# Mutations in a minibinder against a tetratricopeptide repeat protein

The target was a tetratricopeptide repeat protein from Parasutterella excrementihominis.

Target sequence: MAAIEMHKAKNFGRAAELAQKACDLNYAQGCFYLGFNNQNGSKYSQCNAFYKKACDLNLGVGCLALANNVRLGIGVNPSLQAAMPFYQKACELGEPLGCSHVKNPGFEGHMGHLSGGKSEIFKH

Starting binder sequence: MSLLERFEKATSKEERKKVIEEFLSSLQKDIEEAKDNEEARSEFQILYEEVSIALSFYAMFDDENAIKMVVDAIKKRLKIRKKIKEKLQ

All structures and binding outcomes described here were computed rather than measured.

1. The binder mutations F61->V and N65->Y gave a large predicted loss against the starting design, which remained the baseline. On binder helix 3, F61 had rested against target M6, Q29, F32 and Y33, while N65 on helix 4 had hydrogen-bonded to target N37 and N40. The variant could not be placed reliably on the target. Valine may have been too short or tyrosine too bulky.

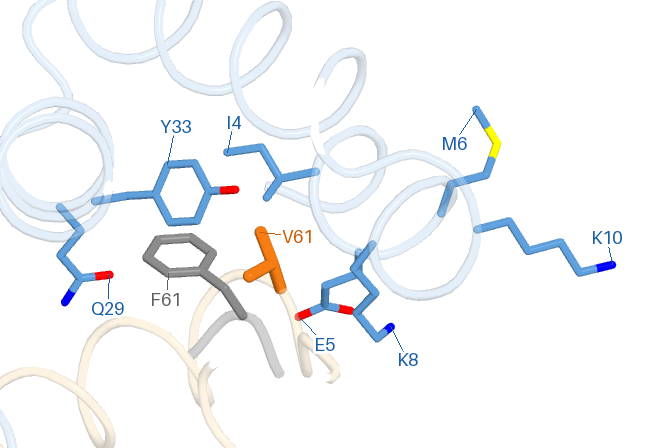
F61->V near target M6, Q29 and Y33, with the old side chain gray, the new one orange and target residues blue. Dashes in these pictures mark polar contacts in a single prediction; some don't hold up in repeat predictions, and the text doesn't count them.

2. Predicted affinity decreased with Y48->R, D63->I and N65->L. Binder R48 kept the contact with target L97 and added a salt bridge to E108. Loop position 63 and position 65 both gained packing against target F12, but gave up their hydrogen bonds to Y33, N37 and N40. The extra nonpolar contact probably did not repay those bonds.

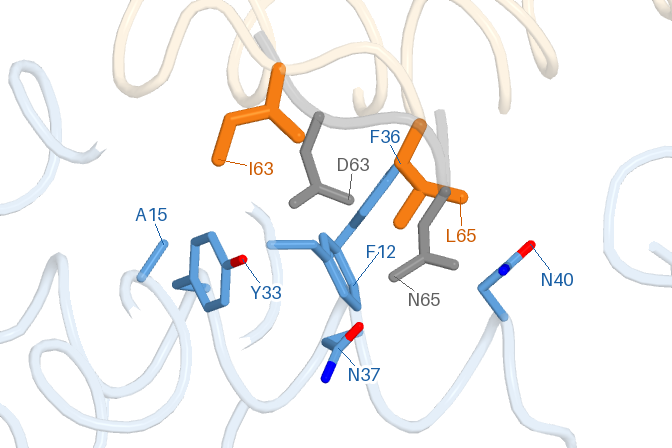
N65->L and D63->I beside target F12, Y33, F36, N37 and N40.

3. The variant carrying F61->W and M69->I was far inferior by the score. Of phenylalanine's four target partners, tryptophan retained only Q29, while binder I69 met target Y27. The binder moved, and helix 3 lost packing against target F107, L72 and H101. The larger ring may not have fitted the site at position 61.

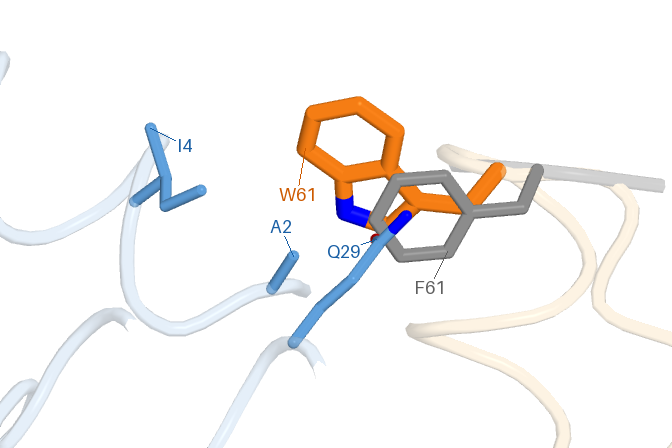
F61->W with target A2, I4 and Q29, the old binder superimposed on the new pose.

4. With S56->T and M69->R, the binder was predicted to bind more tightly. On helix 3, serine had only grazed target V61, whereas threonine, with its extra methyl group, packed against it. On helix 4, methionine had brushed target F36 and N40, whereas arginine lay against F36 and hydrogen-bonded to its backbone. Either firmer contact could have explained the gain, and both mutations entered the baseline.

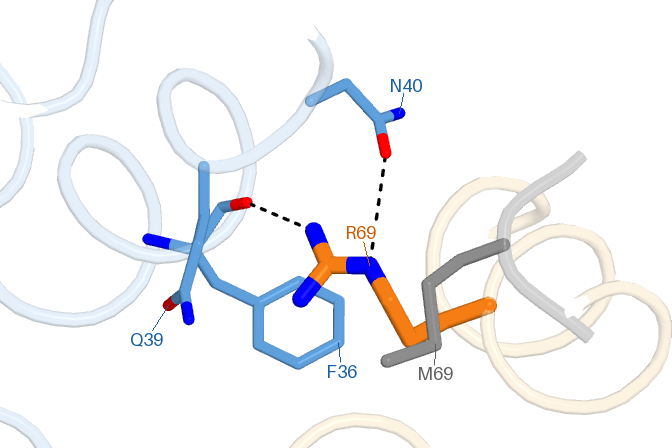
M69->R beside target F36, Q39 and N40.

5. Together, D63->F, N65->I and K68->Q were predicted to be severely damaging. Binder F63 touched target F12, A15 and Y33, and binder I65 touched target F36, N37 and N40, but the hydrogen bonds to Y33 and N37 disappeared. Position 68 had no lasting contact in either form. As in variant 2, this patch appeared to prefer polar partners.

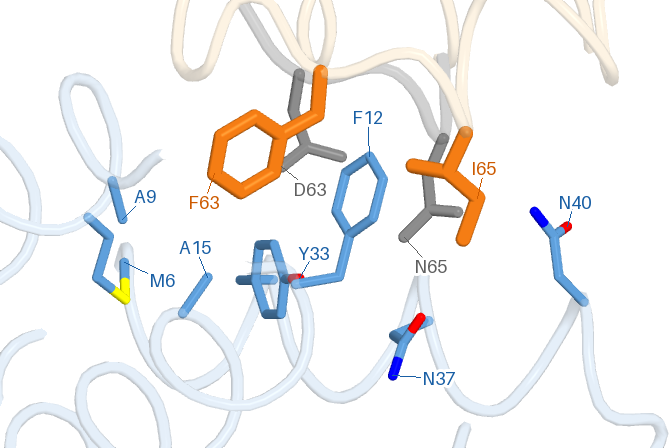
D63->F and N65->I among target F12, A15, Y33, N37 and N40.

6. A variant with E32->D, Y48->F and F61->S was predicted to bind far more weakly. Binder position 32 stayed out of contact, and F48 still met target L97. Serine at 61 kept target Y33 but lost Q29 and F32, and the binder shifted, breaking the bond from its R69 to the target backbone. Removal of the ring at 61 was the likeliest cause.

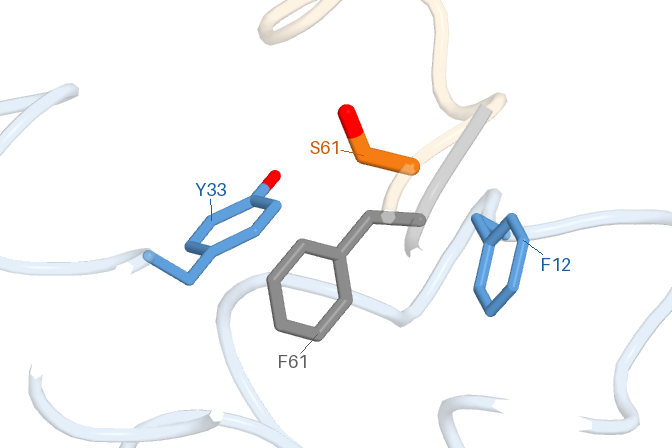
F61->S with target F12 and Y33, the old binder superimposed on the new pose.

7. Combining I46->V, F57->W and M60->A produced a large predicted loss. All three sat on helix 3, where I46 had contacted target L72, F57 the target aromatics F32, Y33 and F36, and M60 target Q29, F32 and L59. No dependable binding arrangement emerged. Shrinking two side chains while enlarging a third plausibly spoiled the fit of this hydrophobic face.

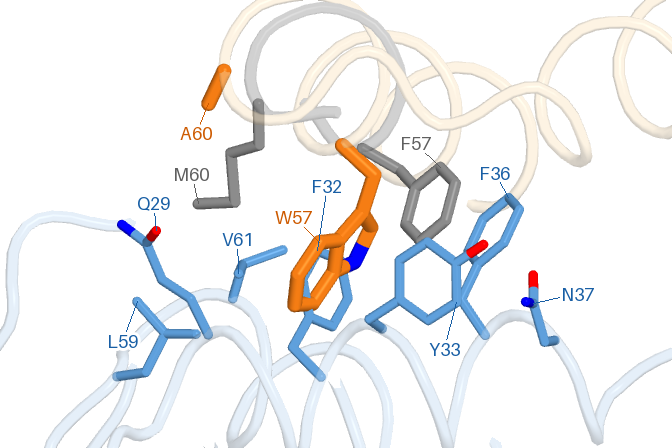
F57->W and M60->A near target F32, Y33, F36 and L59, the variant superimposed on the baseline pose.

8. Predicted affinity decreased sharply with F57->I and K68->P. Isoleucine still reached the same three target aromatics, but the binder moved and its I53 lost target V61 and L64. A branched side chain may have been a poor substitute for a flat ring. Proline made no steady target contact, yet could have disturbed helix 4, since it lacks a backbone hydrogen-bond donor.

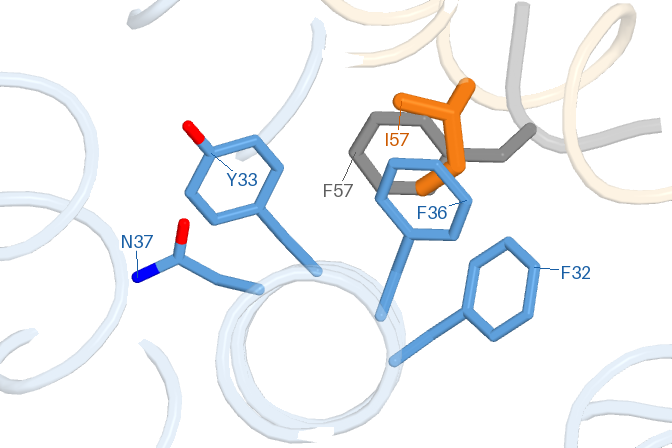
F57->I against target F32, Y33, F36 and N37.

9. The pair E32->S and R69->G was inferior by the score. Binder position 32 again made no lasting contact. Glycine surrendered arginine's packing and hydrogen bond at target F36 and only grazed target I121 as the binder shifted. Both the missing side chain and glycine's low helix propensity could have contributed.

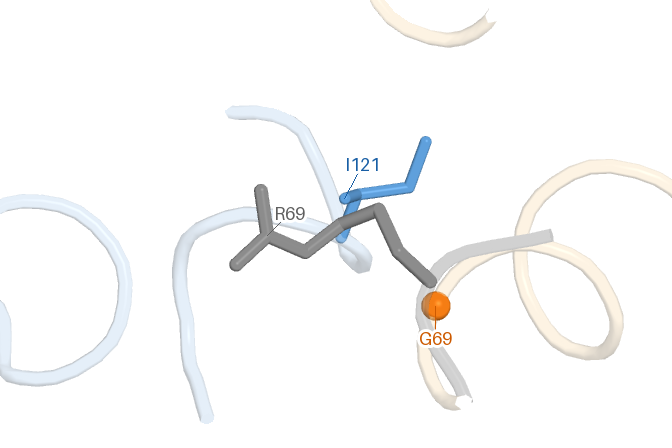
R69->G with target I121, the old binder superimposed on the new pose.

10. The mutations R41->Y, I53->Y and R69->I were predicted to be highly damaging. The two binder arginines had hydrogen-bonded to the target backbone at E108 and F36, respectively, and I53 on helix 3 had nestled among target F32, F36, V61, L64 and A65. The variant's placement was too uncertain to assign contacts. Tyrosine probably overfilled that hydrophobic site, although removing the arginines may also have mattered.

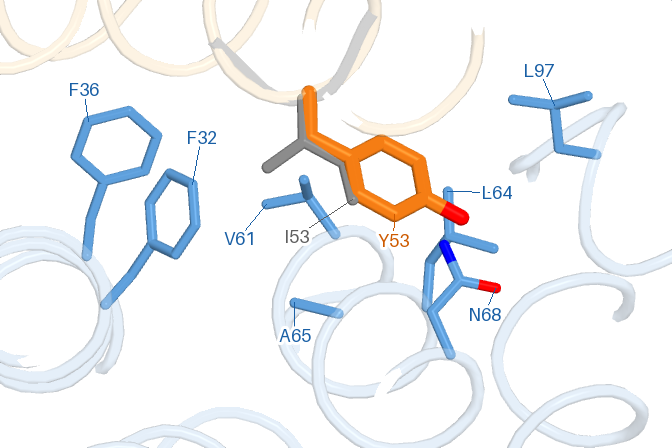
I53->Y among target F32, F36, V61, L64 and A65, the variant superimposed on the baseline pose.

11. With E49->Q and A54->F, the design was predicted to bind much more weakly. E49 on binder helix 3 had formed a salt bridge with target R71 and hydrogen bonds with N68 and H101; neutral glutamine kept only the bond to H101. Phenylalanine at 54 touched target F36, as alanine had, but the binder was displaced. Lost charge, added bulk or both could have been responsible.

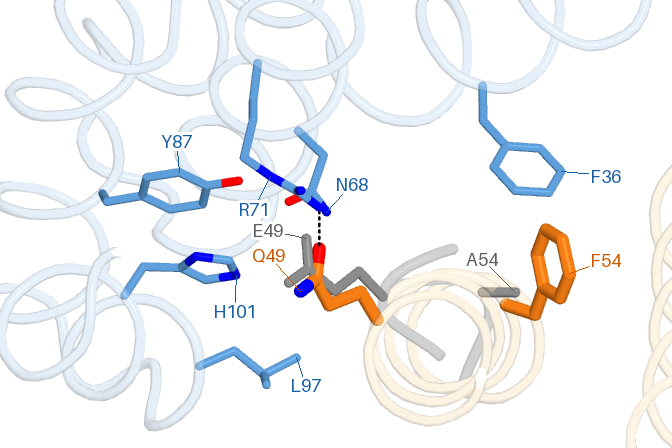
E49->Q and A54->F with target F36, N68, R71 and H101.

12. Introducing Q28->V, I31->V and F61->M led to a predicted loss. Both valines, on binder helix 2, gained contact with target M111, and V28 also reached target F122. Methionine at 61 retained target Q29 and Y33 and made a backbone hydrogen bond to H7, but lost F32. Its flexible chain seemed only a partial replacement for the ring.

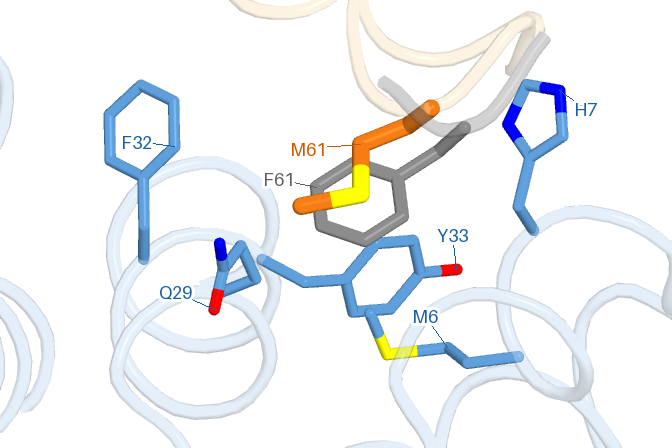
F61->M near target H7, Q29, F32 and Y33.

13. The variant with S42->N, F61->E and D63->N was far inferior by the score. Binder N42 scarcely reached target M111, glutamate at 61 traded target Q29, F32 and Y33 for H7, and asparagine at 63 lost target Y33. The binder also changed position. A carboxylate at 61 was probably ill suited to the largely aromatic surface.

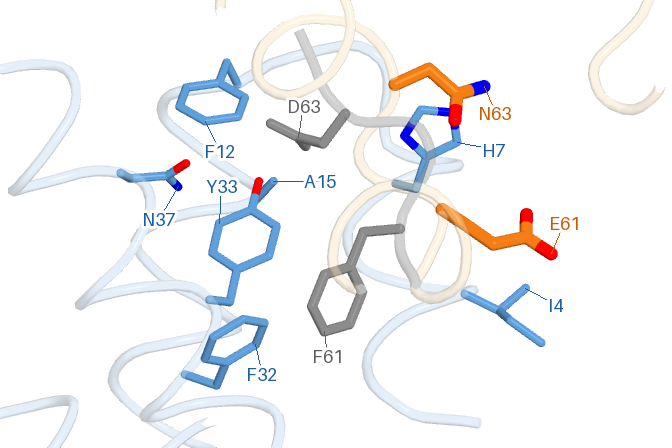
F61->E and D63->N with target H7, F32 and Y33.

14. Together, R41->Q, Q45->H and R69->M were predicted to be tolerated, with essentially no change, and the baseline was kept. On helix 3, position 41 lost its hydrogen bond to the backbone of target E108, but histidine at 45 supplied one and also touched target M111. Methionine at 69 kept the packing against target F36 without the hydrogen bond. Gains and losses may have cancelled.

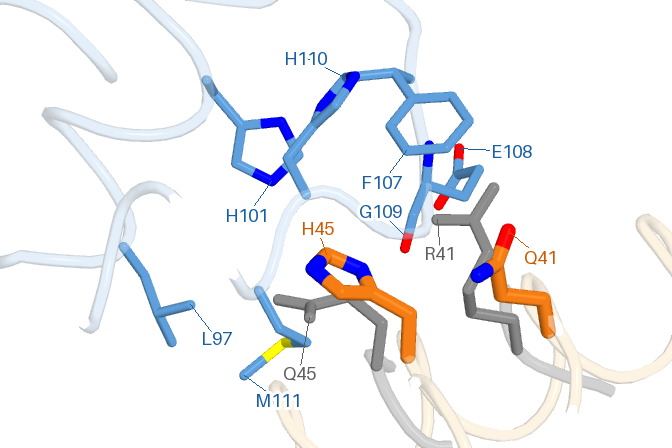
Q45->H and R41->Q beside target E108, G109 and M111.

15. Predicted affinity decreased steeply with E32->Q and F57->V. Valine retained target F32 and F36 but no longer reached Y33. The binder shifted, separating its I53 from target V61 and its E49 from target N68. Because binder position 32 had no steady contact before or after, the smaller side chain at 57 was the more probable cause.

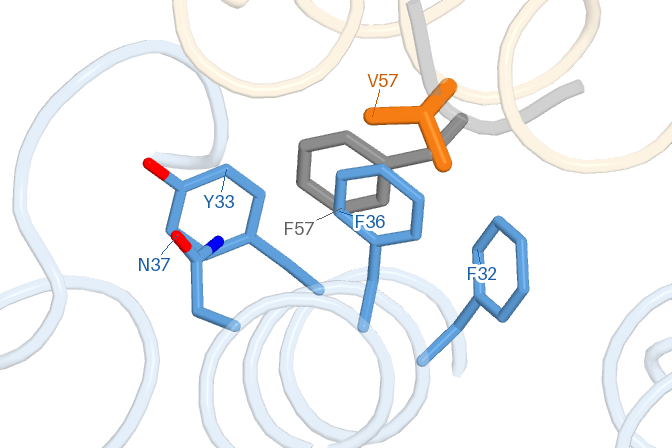
F57->V against target F32, Y33 and F36.

16. The combination E38->K, Y48->K and A66->L gave a large predicted loss. On helix 3, position 38 lost a marginal contact with target E108, and lysine at 48 only skimmed target L97, where tyrosine had packed. On helix 4, alanine at 66 had grazed target F36, whereas leucine met Y33. Its bulk may have pushed the binder aside, since binder D63 lost its packing against target Y33 and binder N65 its bond to target N37.

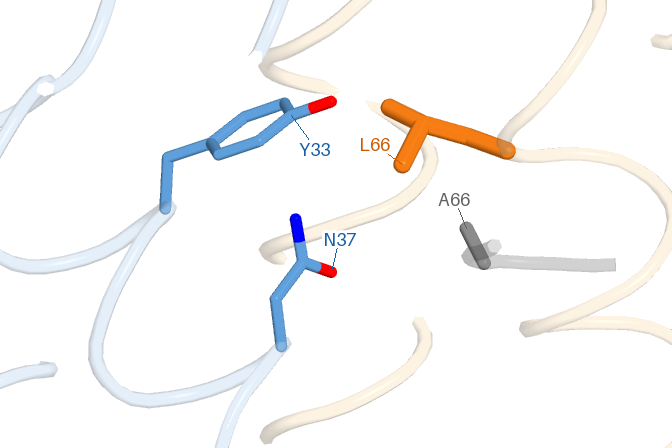
A66->L with target Y33 and N37, the old binder superimposed on the new pose.

17. The mutations F7->L, E64->D and N65->S were predicted to be advantageous, and all entered the baseline. Position 7 on helix 1 made no steady contact, and shortening position 64 removed one with target F12. Serine at 65 also left F12, but kept the hydrogen bond to target N37, added a backbone bond to N40 and touched F36. Elsewhere, binder R41 bonded to the backbone of target F107, and binder E43 engaged target S119 and F122. A small polar residue plausibly suited position 65, although its contribution was not isolated.

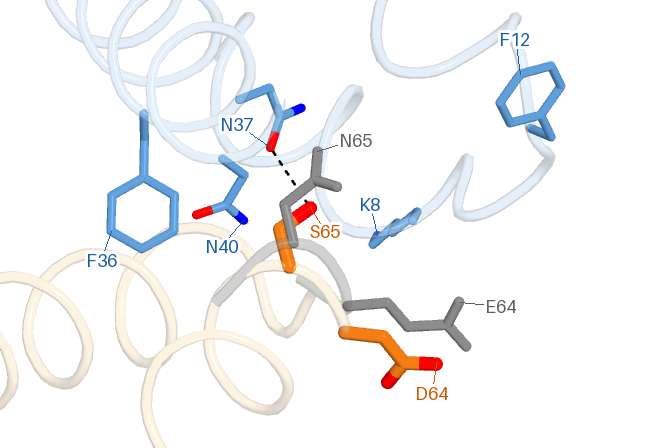
N65->S and E64->D near target F12, F36, N37 and N40.

The best design overall was variant 17, which carried F7->L, S56->T, E64->D, N65->S and M69->R and was predicted to bind more tightly than the starting design.

Final binder sequence: MSLLERLEKATSKEERKKVIEEFLSSLQKDIEEAKDNEEARSEFQILYEEVSIALTFYAMFDDDSAIKRVVDAIKKRLKIRKKIKEKLQ

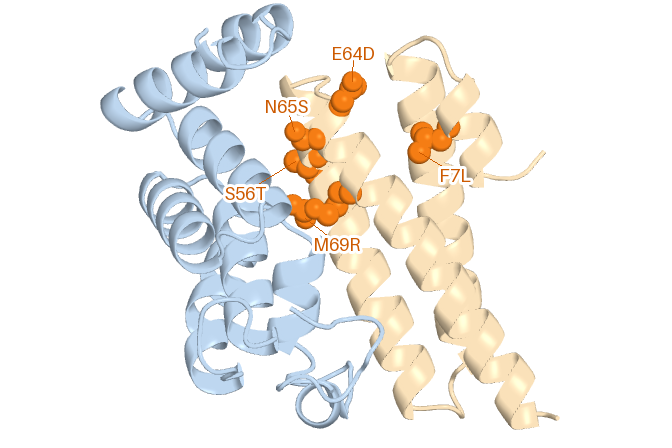
The whole final complex, with the target pale blue, the binder pale orange and side chains that differ from the start as orange spheres.

The predictions favored a closely fitted hydrophobic face on binder helix 3: isoleucine at 53 among target F32, F36, V61, L64 and A65, and phenylalanines at 57 and 61 against target F32 and Y33. Binder I46, Y48, T56 and M60 extended this face, with a small alanine at 54. Around it, they favored polar partners: glutamate at 49 for target N68 and H101, aspartate at 63 for target Y33, and a small hydrogen-bonding residue at 65 for target N37. Position 69 appeared to suit a long side chain reaching target F36, with arginine in the best design and methionine tolerated in one combination.

Because mutations always came in groups, these preferences were inferences. The changes the predictions disfavored were resizing the side chains at 53, 57 or 61, placing a charge at 61, trading the hydrogen bonds at 63 and 65 for nonpolar contact, neutralizing 49, adding bulk at 54 or 66, and putting proline or glycine into helix 4.